# Design review of an antibody Fv against ribonuclease VapC

The target is ribonuclease VapC from Mesorhizobium: MSLFIDASAVVALLRPEPTAGELAARMDAHGGPFFISAIVRFETAMALARSKTPLPSPIQPAAVAKANAAVDRFVQDLGIGEVLISAEVGRLAIEAARSYGKGVDSPAQLNMGDCFSYACCKAYNLALLYTGQDFKKTDIG

The starting Fv, numbered sequentially along each chain: VH: QVQLQESGPGLVKPSQTLSLTCSFSGFSLDFIFLAIGWIRQPSGKGLEWLAYIKSNDKKAYNPSLKSRLTISKDTSKNQVSLKITSVTAADTAVYFCARLVRGFFNYWGQGTLVTVSS VL: DIQMTQSTSSLSASVGDRVTITCRASQRINNRLAWYQQKPGKAVKLLIYYANMLYSGVPSRFSGSGSGTDYTLTISSLQQEDFATYFCQQGYSSSLTFGQGTKLEIK

Folding the sequences together gives this model.
């Protein structure tokens, strides 16, 4: 019913990437409300800042500030709420890492951010919006 | 800083076409959820939505006025235009453009008065 | 079209009062409701979106509530700058509609 937005989807919407139109249509079909976590905010800001600064150049502090401002506008404009990274979310993220994590060489290959997005969905009973292959091999994919 | 500014003719004669332009800054109309809409307000009356155009060029029109309205955008100029054909005195109003995000107008222009009079 | 009704066209209150303005939709709108403030000669301002979300920069004395077809805007402690007309608007359908407006006069 309510939708948690993984950083992969937020980045796709804000770059934008070719999948942005399909993601937007899926969000409109749900109708909201939408949620992120502090980790989604962080990951999105860093990904946007990096996309403007191709390797090997270091990301400039100004690029990070600009990326964070873009995330703030996205959150405000779309009425996105933020769910807390509670102790329960932390426990569920460890469970996600054990079942699906890259560290245990699971076929799902979830990184830390993915595990926390998974955990938020479980803790708050939210559906997941994502792009790419990140969650296809999980029970919420 | 998000800003929108309306421009229009001020005075239009009956039966003519009213043309309005919304110039905006502080954002690009390239995010899929963004649209620019037009709203009008006759003196002492409420607000009436006219049309919007999304970044992906999808359009919506007020059904009661649809046959007379045309909305378009010029992304290279950060402008959105509205035309209203066959105007009458009932079209006299302050015309606003505003940025629409998922059905809500979060930034409005100051408005421009258009008077339809012979 | 979804009709939005603000049954009170005007009301008067004193500075410091708690004020409630109501809005009814002709059908359920899934909390896709906004409240706007219009002052003479000023740009219209968004106050509340998605029924209860306070827009950035709006004073915390403004709040929104309701669900289904019935929605309210509340000003918890009225200030002199709150003299204005308040409009509700549904964003549920592609055919957007506004309430008729409620004029708040401050004594």
């Amino acid at each position: 019913m309510s939708l948690f937005i993984d950083a992969s989807a937020v980045v796709a919407l804000l770059r934008p990437e070719p999948t942005a139109g399909e993601l937007a249509a899926r969000m409109d079909a749900h109708g909201g409300p939408f949620f992120i976590s502090a980790i989604v905010r962080f990951e999105t800001a860093m990904a946007l800042a990096r996309s403007k600064t191709p390797l090997p150049s270091p990301i400039q502090p100004a690029a990070v500030a600009k990326a964070n401002a873009a995330v703030d506008r996205f959150v405000q404009d779309l009425g996105i709420g933020e769910v807390l990274i509670s102790a329960e979310v932390g426990r569920l993220a460890i469970e996600a890492a054990r079942s699906y994590g890259k560290g245990v060489d699971s076929p799902a290959q979830l990184n830390m951010g993915d595990c926390f997005s998974y955990a938020c969905c479980k803790a708050y009973n939210l559906a997941l919006l994502y792009t790419g292959q990140d969650f296809k091999k999980t029970d919420i994919g | 800083q998000v800003q929108l500014q309306e421009s229009g003719p001020g005075l239009v004669k009956p039966s003519q076409t009213l043309s309005l332009t919304c110039s905006f800054s502080g954002f690009s109309l390239d995010f899929i959820f963004l649209a620019i809409g037009w709203i009008r307000q006759p003196s002492g009356k409420g607000l009436e939505w006219l049309a919007y155009i999304k970044s992906n060029d999808k359009k919506a029109y007020n059904p009661s006025l649809k046959s007379r309205l045309t909305i378009s955008k010029d992304t290279s100029k950060n402008q959105v235009s509205l035309k209203i054909t066959s105007v009458t005195a009932a079209d006299t109003a302050v015309y606003f453009c505003a940025r629409l995000v998922r059905g809500f107008f979060n930034y409005w222009g100051q408005g421009t008065l258009v008077t339809v009079s012979s | 079209d979804i009709q939005m009704t603000q049954s009170t066209s005007s009301l008067s209150a004193s500075v410091g009062d708690r004020v409630t303005i109501t809005c009814r939709a002709s059908q359920r709108i899934n909390n896709r409701l906004a409240w706007y403030q219009q002052k003479p000669g000023k740009a219209v301002k968004l106050l509340i979106y998605y029924a209860n979300m306070l827009y950035s920069g709006v004073p915390s004395r403004f709040s929104g509530s309701g669900s289904g077809t019935d929605y309210t805007l509340t000003i918890s402690s009225l200030q002199q700058e709150d003299f204005a007309t308040y409009f509700c608007q549904q964003g549920y359908s592609s055919s957007l509609t506004f309430g008729q407006g409620t004029k708040l006069e401050i004594k």

All structures and binding effects described here come from computation, not from experiment.

## CDR-H3 beside target Asp77

The first step makes the replacement VH V101H, and with it in place, predicted binding is far weaker than for the starting design. VH Val101 rests against target Asp77 and Leu78, whereas the histidine variant cannot be placed reliably on the target. A polar imidazole may be a poor neighbour for the leucine, but there are no dependable contacts to confirm this. The starting design remains the template, the best design so far and the basis for the next step.

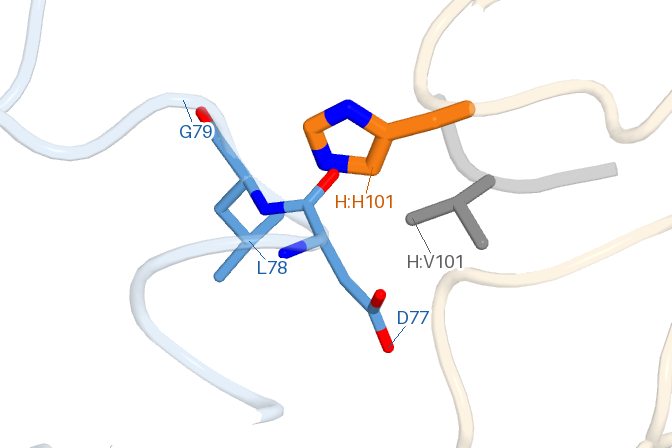
VH V101H near target Asp77, Leu78 and Gly79, with the old side chain gray, the new one orange and target residues blue. Only one of the repeated predictions is pictured each time, with dashes for its possible hydrogen bonds; the text follows the consensus of the predictions, so the two can differ.

After VH N106Q, the binder is predicted to show a large gain in affinity over the template. VH Asn106 only grazes target Asp77, while glutamine hydrogen-bonds to the backbone of both Gln76 and Asp77. The extra methylene probably brings the amide within reach. Elsewhere, VH Arg102 adds a bond to the backbone of target His30, and VL Met53 settles against target Pro33. This variant becomes the template.

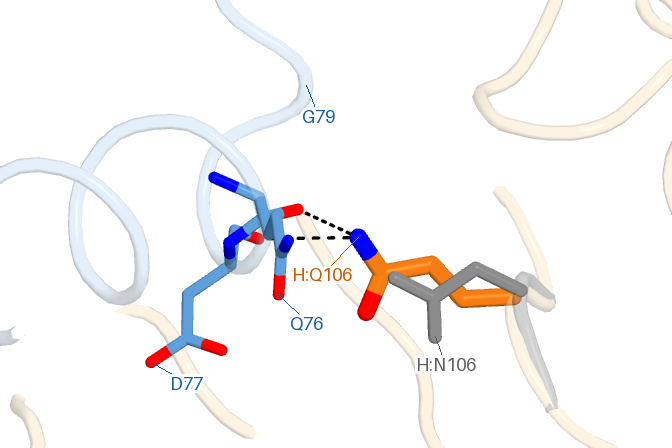
VH N106Q near target Gln76, Asp77 and Gly79, with the old binder laid onto the new pose.

## CDR-H1 against the target helices

The VH F31K variant, set against the template, is modelled as a roughly equivalent binder. VH Phe31 lies against target Phe74 and Leu78, and lysine exchanges that packing for a positive charge close to target Arg73. Both changes look unfavourable, so the contacts do not explain the tolerance. The template keeps phenylalanine.

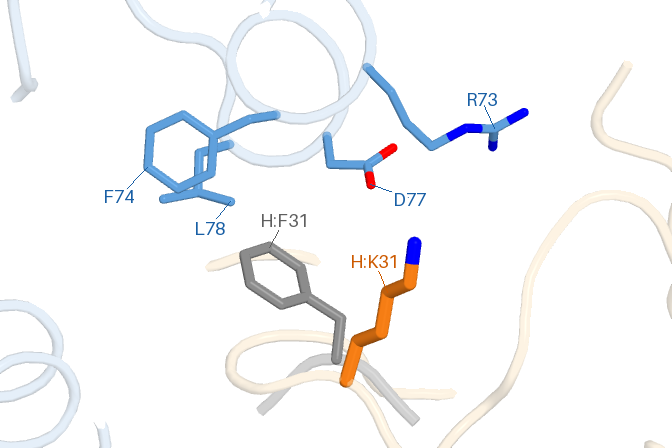
VH F31K with target Arg73, Phe74, Asp77 and Leu78.

The VH F33G variant should, by prediction, bind less tightly than the template. The ring of VH Phe33 covers target Ala24, Met27, Asp28 and Leu78, but glycine makes no lasting contact, presumably leaving this largely nonpolar patch exposed. VH Arg102 also trades its backbone bonds with target His30 and Gly32 for one with Leu78, and VL Tyr50 gains one with target Gly31. The replacement is dropped.

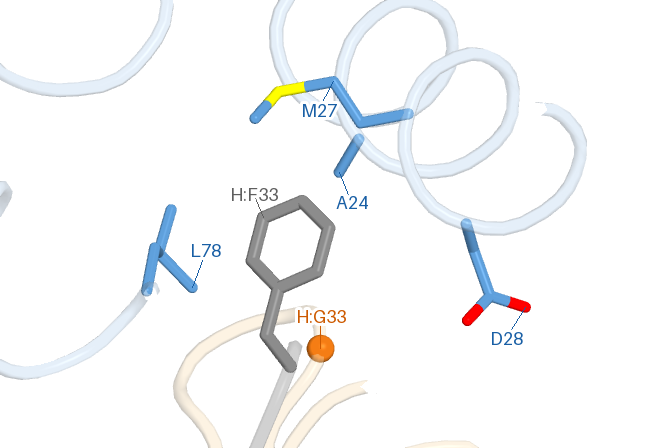
VH F33G with target Ala24, Met27, Asp28 and Leu78.

## CDR-L2 along the target loops

VL Y50V likely disfavours complex formation, according to the model. VL Tyr50 lies over target Gly32 and Pro33, whereas valine only brushes Gly31. A broad ring plausibly fits this glycine and proline surface better than a short, branched side chain. Other contacts shift too, including the loss of a salt bridge between VH Lys54 and target Asp28. Tyrosine stays.

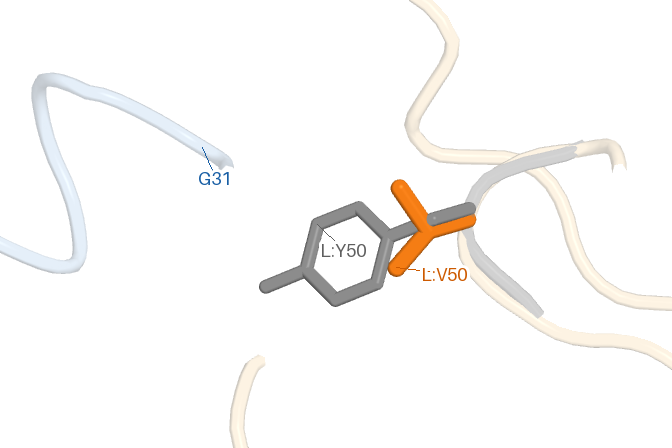
VL Y50V near target Gly31, with the old binder laid onto the new pose.

With VL Y55W in place, computed binding is stronger than for the template. VL Tyr55 makes only glancing contact with target Gln76, and the larger indole extends that light touch to Gly79. Meanwhile, VH Val101 loses its packing against target Asp77. These small changes do not clearly account for the gain. Tryptophan joins the template.

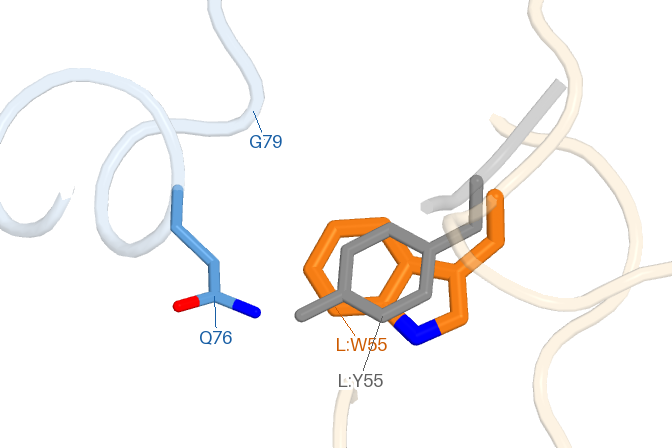
VL Y55W with target Gln76 and Gly79.

## CDR-H3 and its neighbours

After VH R99Q+R102Y + VL Y49F, the binder is expected to lose affinity relative to the template. Neutral VH Gln99 gives up the arginine's salt bridge to target Asp77. VH Tyr102 leans on target Met27, Asp28, Phe34 and Leu78, but lacks the arginine's bonds to the backbone of Met27, His30 and Gly32. VL Phe49 still touches target Gly79, without the hydroxyl that bonded to its backbone.

The VH Lys54 salt bridge also disappears. Lost polar contacts may outweigh the new packing and the backbone bonds gained by VL Arg32 and Tyr50, though no single replacement can be blamed. None is retained.

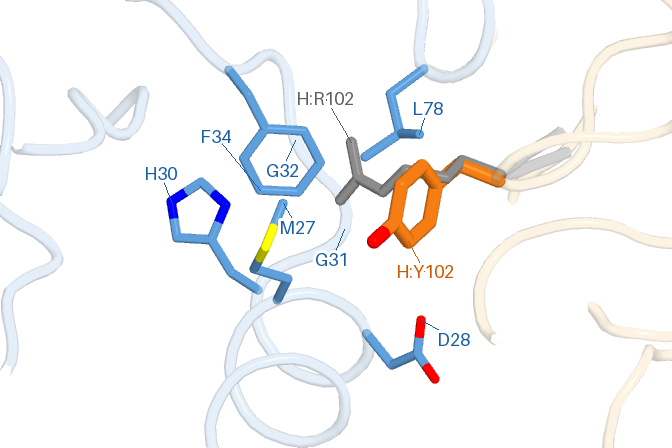
VH R102Y with target Met27, Asp28, His30, Gly32, Phe34 and Leu78.

Set against the template, the VH L29E+S55I+Q106D variant is a far weaker binder in the prediction. VH Leu29 and Ser55 have no persistent target contact, while VH Gln106 bonds to the backbone of target Asp77. The variant yields no trustworthy bound structure, so explanations are tentative. Aspartate might be repelled by Asp77, or glutamate in place of a hydrophobic residue might distort CDR-H1. The template is unchanged.

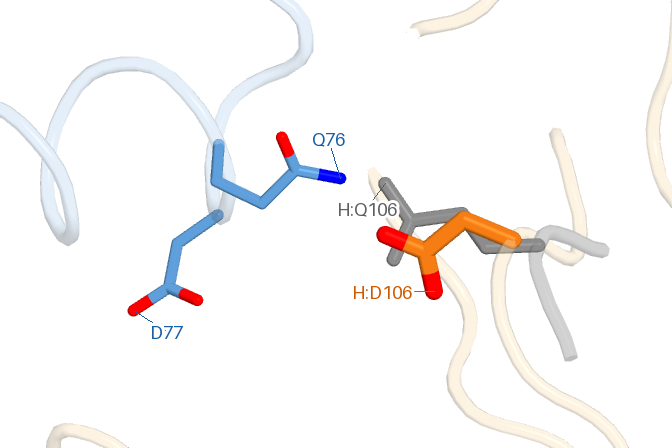
VH Q106D with target Gln76 and Asp77.

The VH F33N+Q106N + VL M53A variant is expected to bind far less tightly than the template. VH Asn33 reaches only target Ala24 within the patch that phenylalanine covered. VL Ala53 keeps the methionine's contact with target Pro33 but loses Phe35. VH Asn106 still bonds to the backbone of target Asp77, although asparagine fared much worse than glutamine in the earlier single replacement.

VH Arg102 and VL Arg32 also lose backbone bonds along target His30 to Gly32. Each shortened side chain could contribute, and all are discarded.

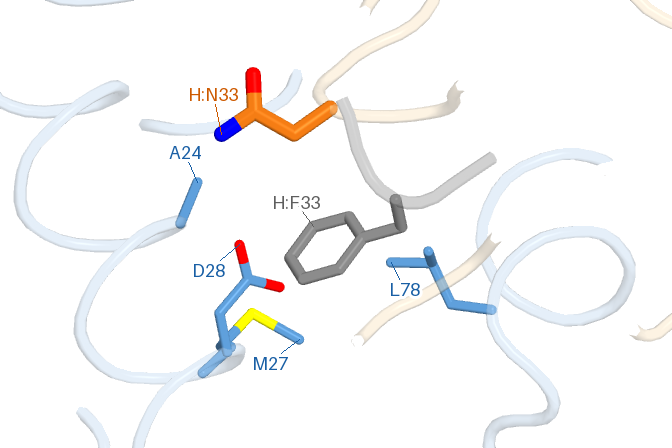
VH F33N with target Ala24, Met27, Asp28 and Leu78.

VH F33L+R102Q + VL G91A is predicted to favour complex formation. VH Leu33 keeps every partner of the phenylalanine and adds target Phe34, suggesting that this patch needs hydrophobic bulk but not necessarily a ring. VH Gln102 abandons the arginine's contacts, instead bonding to both the backbone and side chain of target Asp28 and resting against Gly31. VL Ala91, like the glycine before it, has no sustained target contact.

Nearby, VH Phe31 exchanges target Phe74 for Leu13 and Ala24, and VH Ile32 picks up target Ala25. The gain cannot be divided among the replacements, which enter the template together.

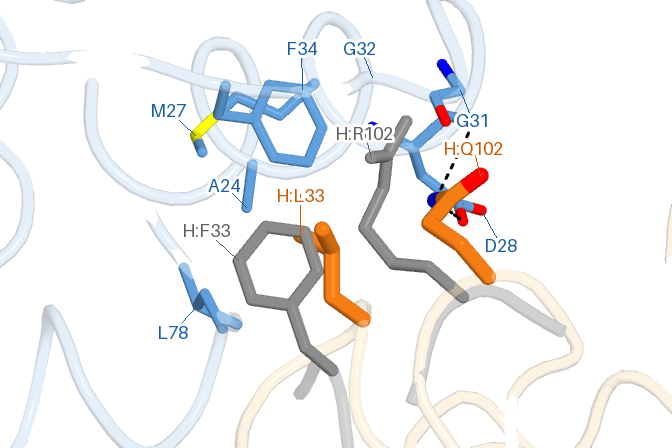
VH F33L+R102Q with target Ala24, Met27, Asp28, Gly31, Phe34 and Leu78.

## Around target Asp77 and Gly79

With VH R99K+Q106V + VL Y49T in place, modelled binding is weaker than for the template. VH Lys99 preserves the salt bridge to target Asp77 but not the arginine's packing. VH Val106 has no amide to bond to that residue's backbone, and VL Thr49 falls short of target Gly79, which VL Trp55 now leans on. Keeping the charge pair is apparently not enough, and the set is dropped.

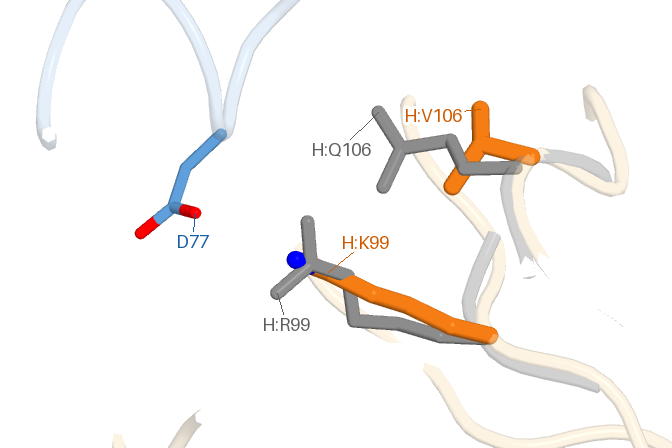
VH R99K+Q106V with target Asp77.

After VL Y49V alone, the binder shows a computed loss in affinity. The framework residue VL Tyr49 both presses against target Gly79 and bonds to its backbone, and valine does neither. VL Trp55 again meets Gly79, while VH Leu33 loses target Phe34 and VH Gln102 loses its bond to the backbone of target Asp28. Tyrosine's reach appears to matter, though this step cannot separate ring from hydroxyl. The template keeps it.

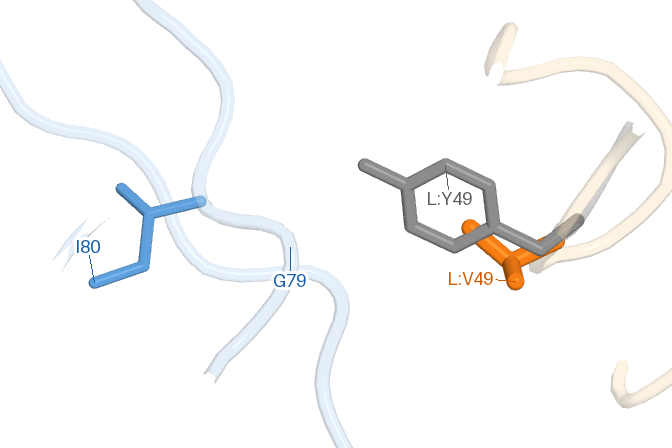
VL Y49V with target Gly79 and Ile80.

## Aromatic side chains around target Leu78 and Pro33

The VH V101Y variant, set against the template, is predicted to be a comparable binder. VH Val101 touches target Leu78, and tyrosine keeps that contact while extending to Phe34. CDR-H1 contacts rearrange, with VH Phe31 leaving target Leu13 and Ala24 for Leu14, which may offset the added packing. Since a large ring fits here, size alone is unlikely to explain the histidine result. Valine is retained.

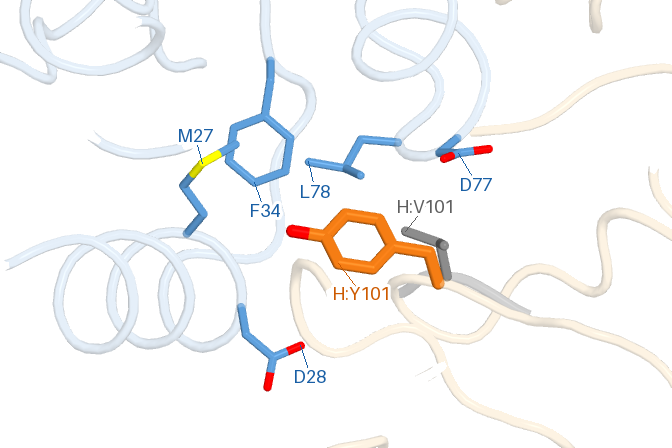
VH V101Y with target Met27, Asp28, Phe34, Asp77 and Leu78.

The VH F31M+Y107F + VL Y50F variant should, as modelled, bind about as well as the template. VH Met31 contacts target Asp77 in place of Leu13, Ala24 and Leu78. VH Phe107 loses the tyrosine's hydrogen bond to target Gln76. VL Phe50 loses the bond to the backbone of target Gly31 but still covers Gly32 and Pro33.

Both hydroxyls may be dispensable, although compensation is possible, since VH Gln102 moves its backbone bond from target Asp28 to Gly31. The template stands.

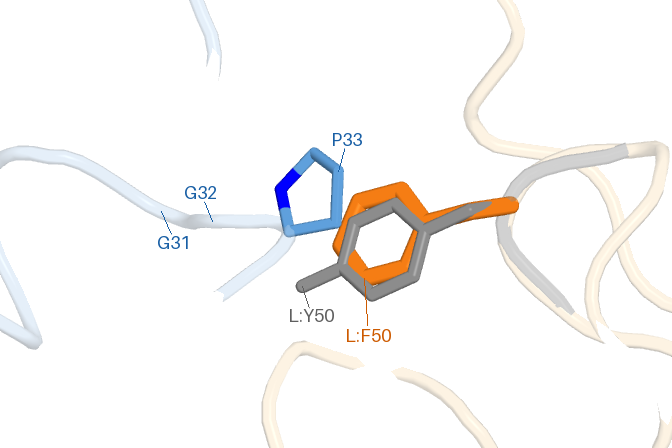
VL Y50F with target Gly31, Gly32 and Pro33.

## The whole interface

The best design carries VH F33L+R102Q+N106Q + VL Y55W+G91A. Its interface is modelled with confidence, and it is predicted to bind far more strongly than the starting Fv.

Its sequence is: VH: QVQLQESGPGLVKPSQTLSLTCSFSGFSLDFILLAIGWIRQPSGKGLEWLAYIKSNDKKAYNPSLKSRLTISKDTSKNQVSLKITSVTAADTAVYFCARLVQGFFQYWGQGTLVTVSS VL: DIQMTQSTSSLSASVGDRVTITCRASQRINNRLAWYQQKPGKAVKLLIYYANMLWSGVPSRFSGSGSGTDYTLTISSLQQEDFATYFCQQAYSSSLTFGQGTKLEIK

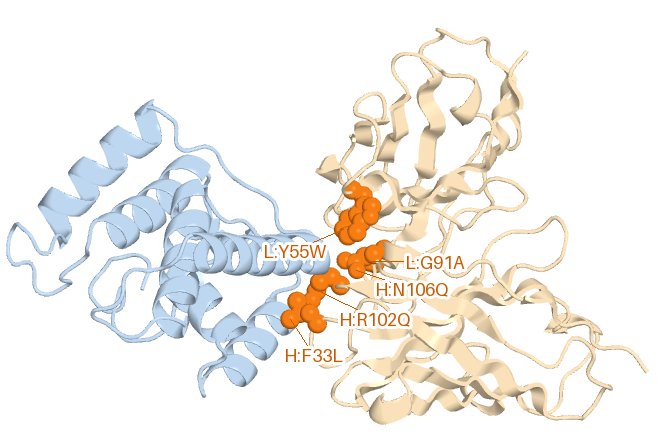
The whole final complex, with the target pale blue, the binder pale orange and side chains that differ from the start as orange spheres.

The predictions favour hydrophobic cover over target Ala24, Met27, Phe34 and Leu78, supplied by leucine or phenylalanine at VH 33 and valine or tyrosine at VH 101. Around that patch they favour polar side chains with sufficient reach, most clearly VH Gln106 at the backbone of target Asp77. The best design also pairs VH Arg99 with target Asp77, and VH Lys54 and Gln102 with target Asp28, though none of these is tested alone.

On VL, the predictions favour aromatics: Tyr49 at target Gly79, a ring at position 50 over target Gly32 and Pro33, and tryptophan at position 55. VH 31 is comparatively tolerant. The predictions argue against histidine at VH 101, glycine at VH 33, asparagine at VH 106 and valine at VL 49 or 50. Asparagine at VH 33 and aspartate or valine at VH 106 are also suspect, on the evidence of combined replacements only.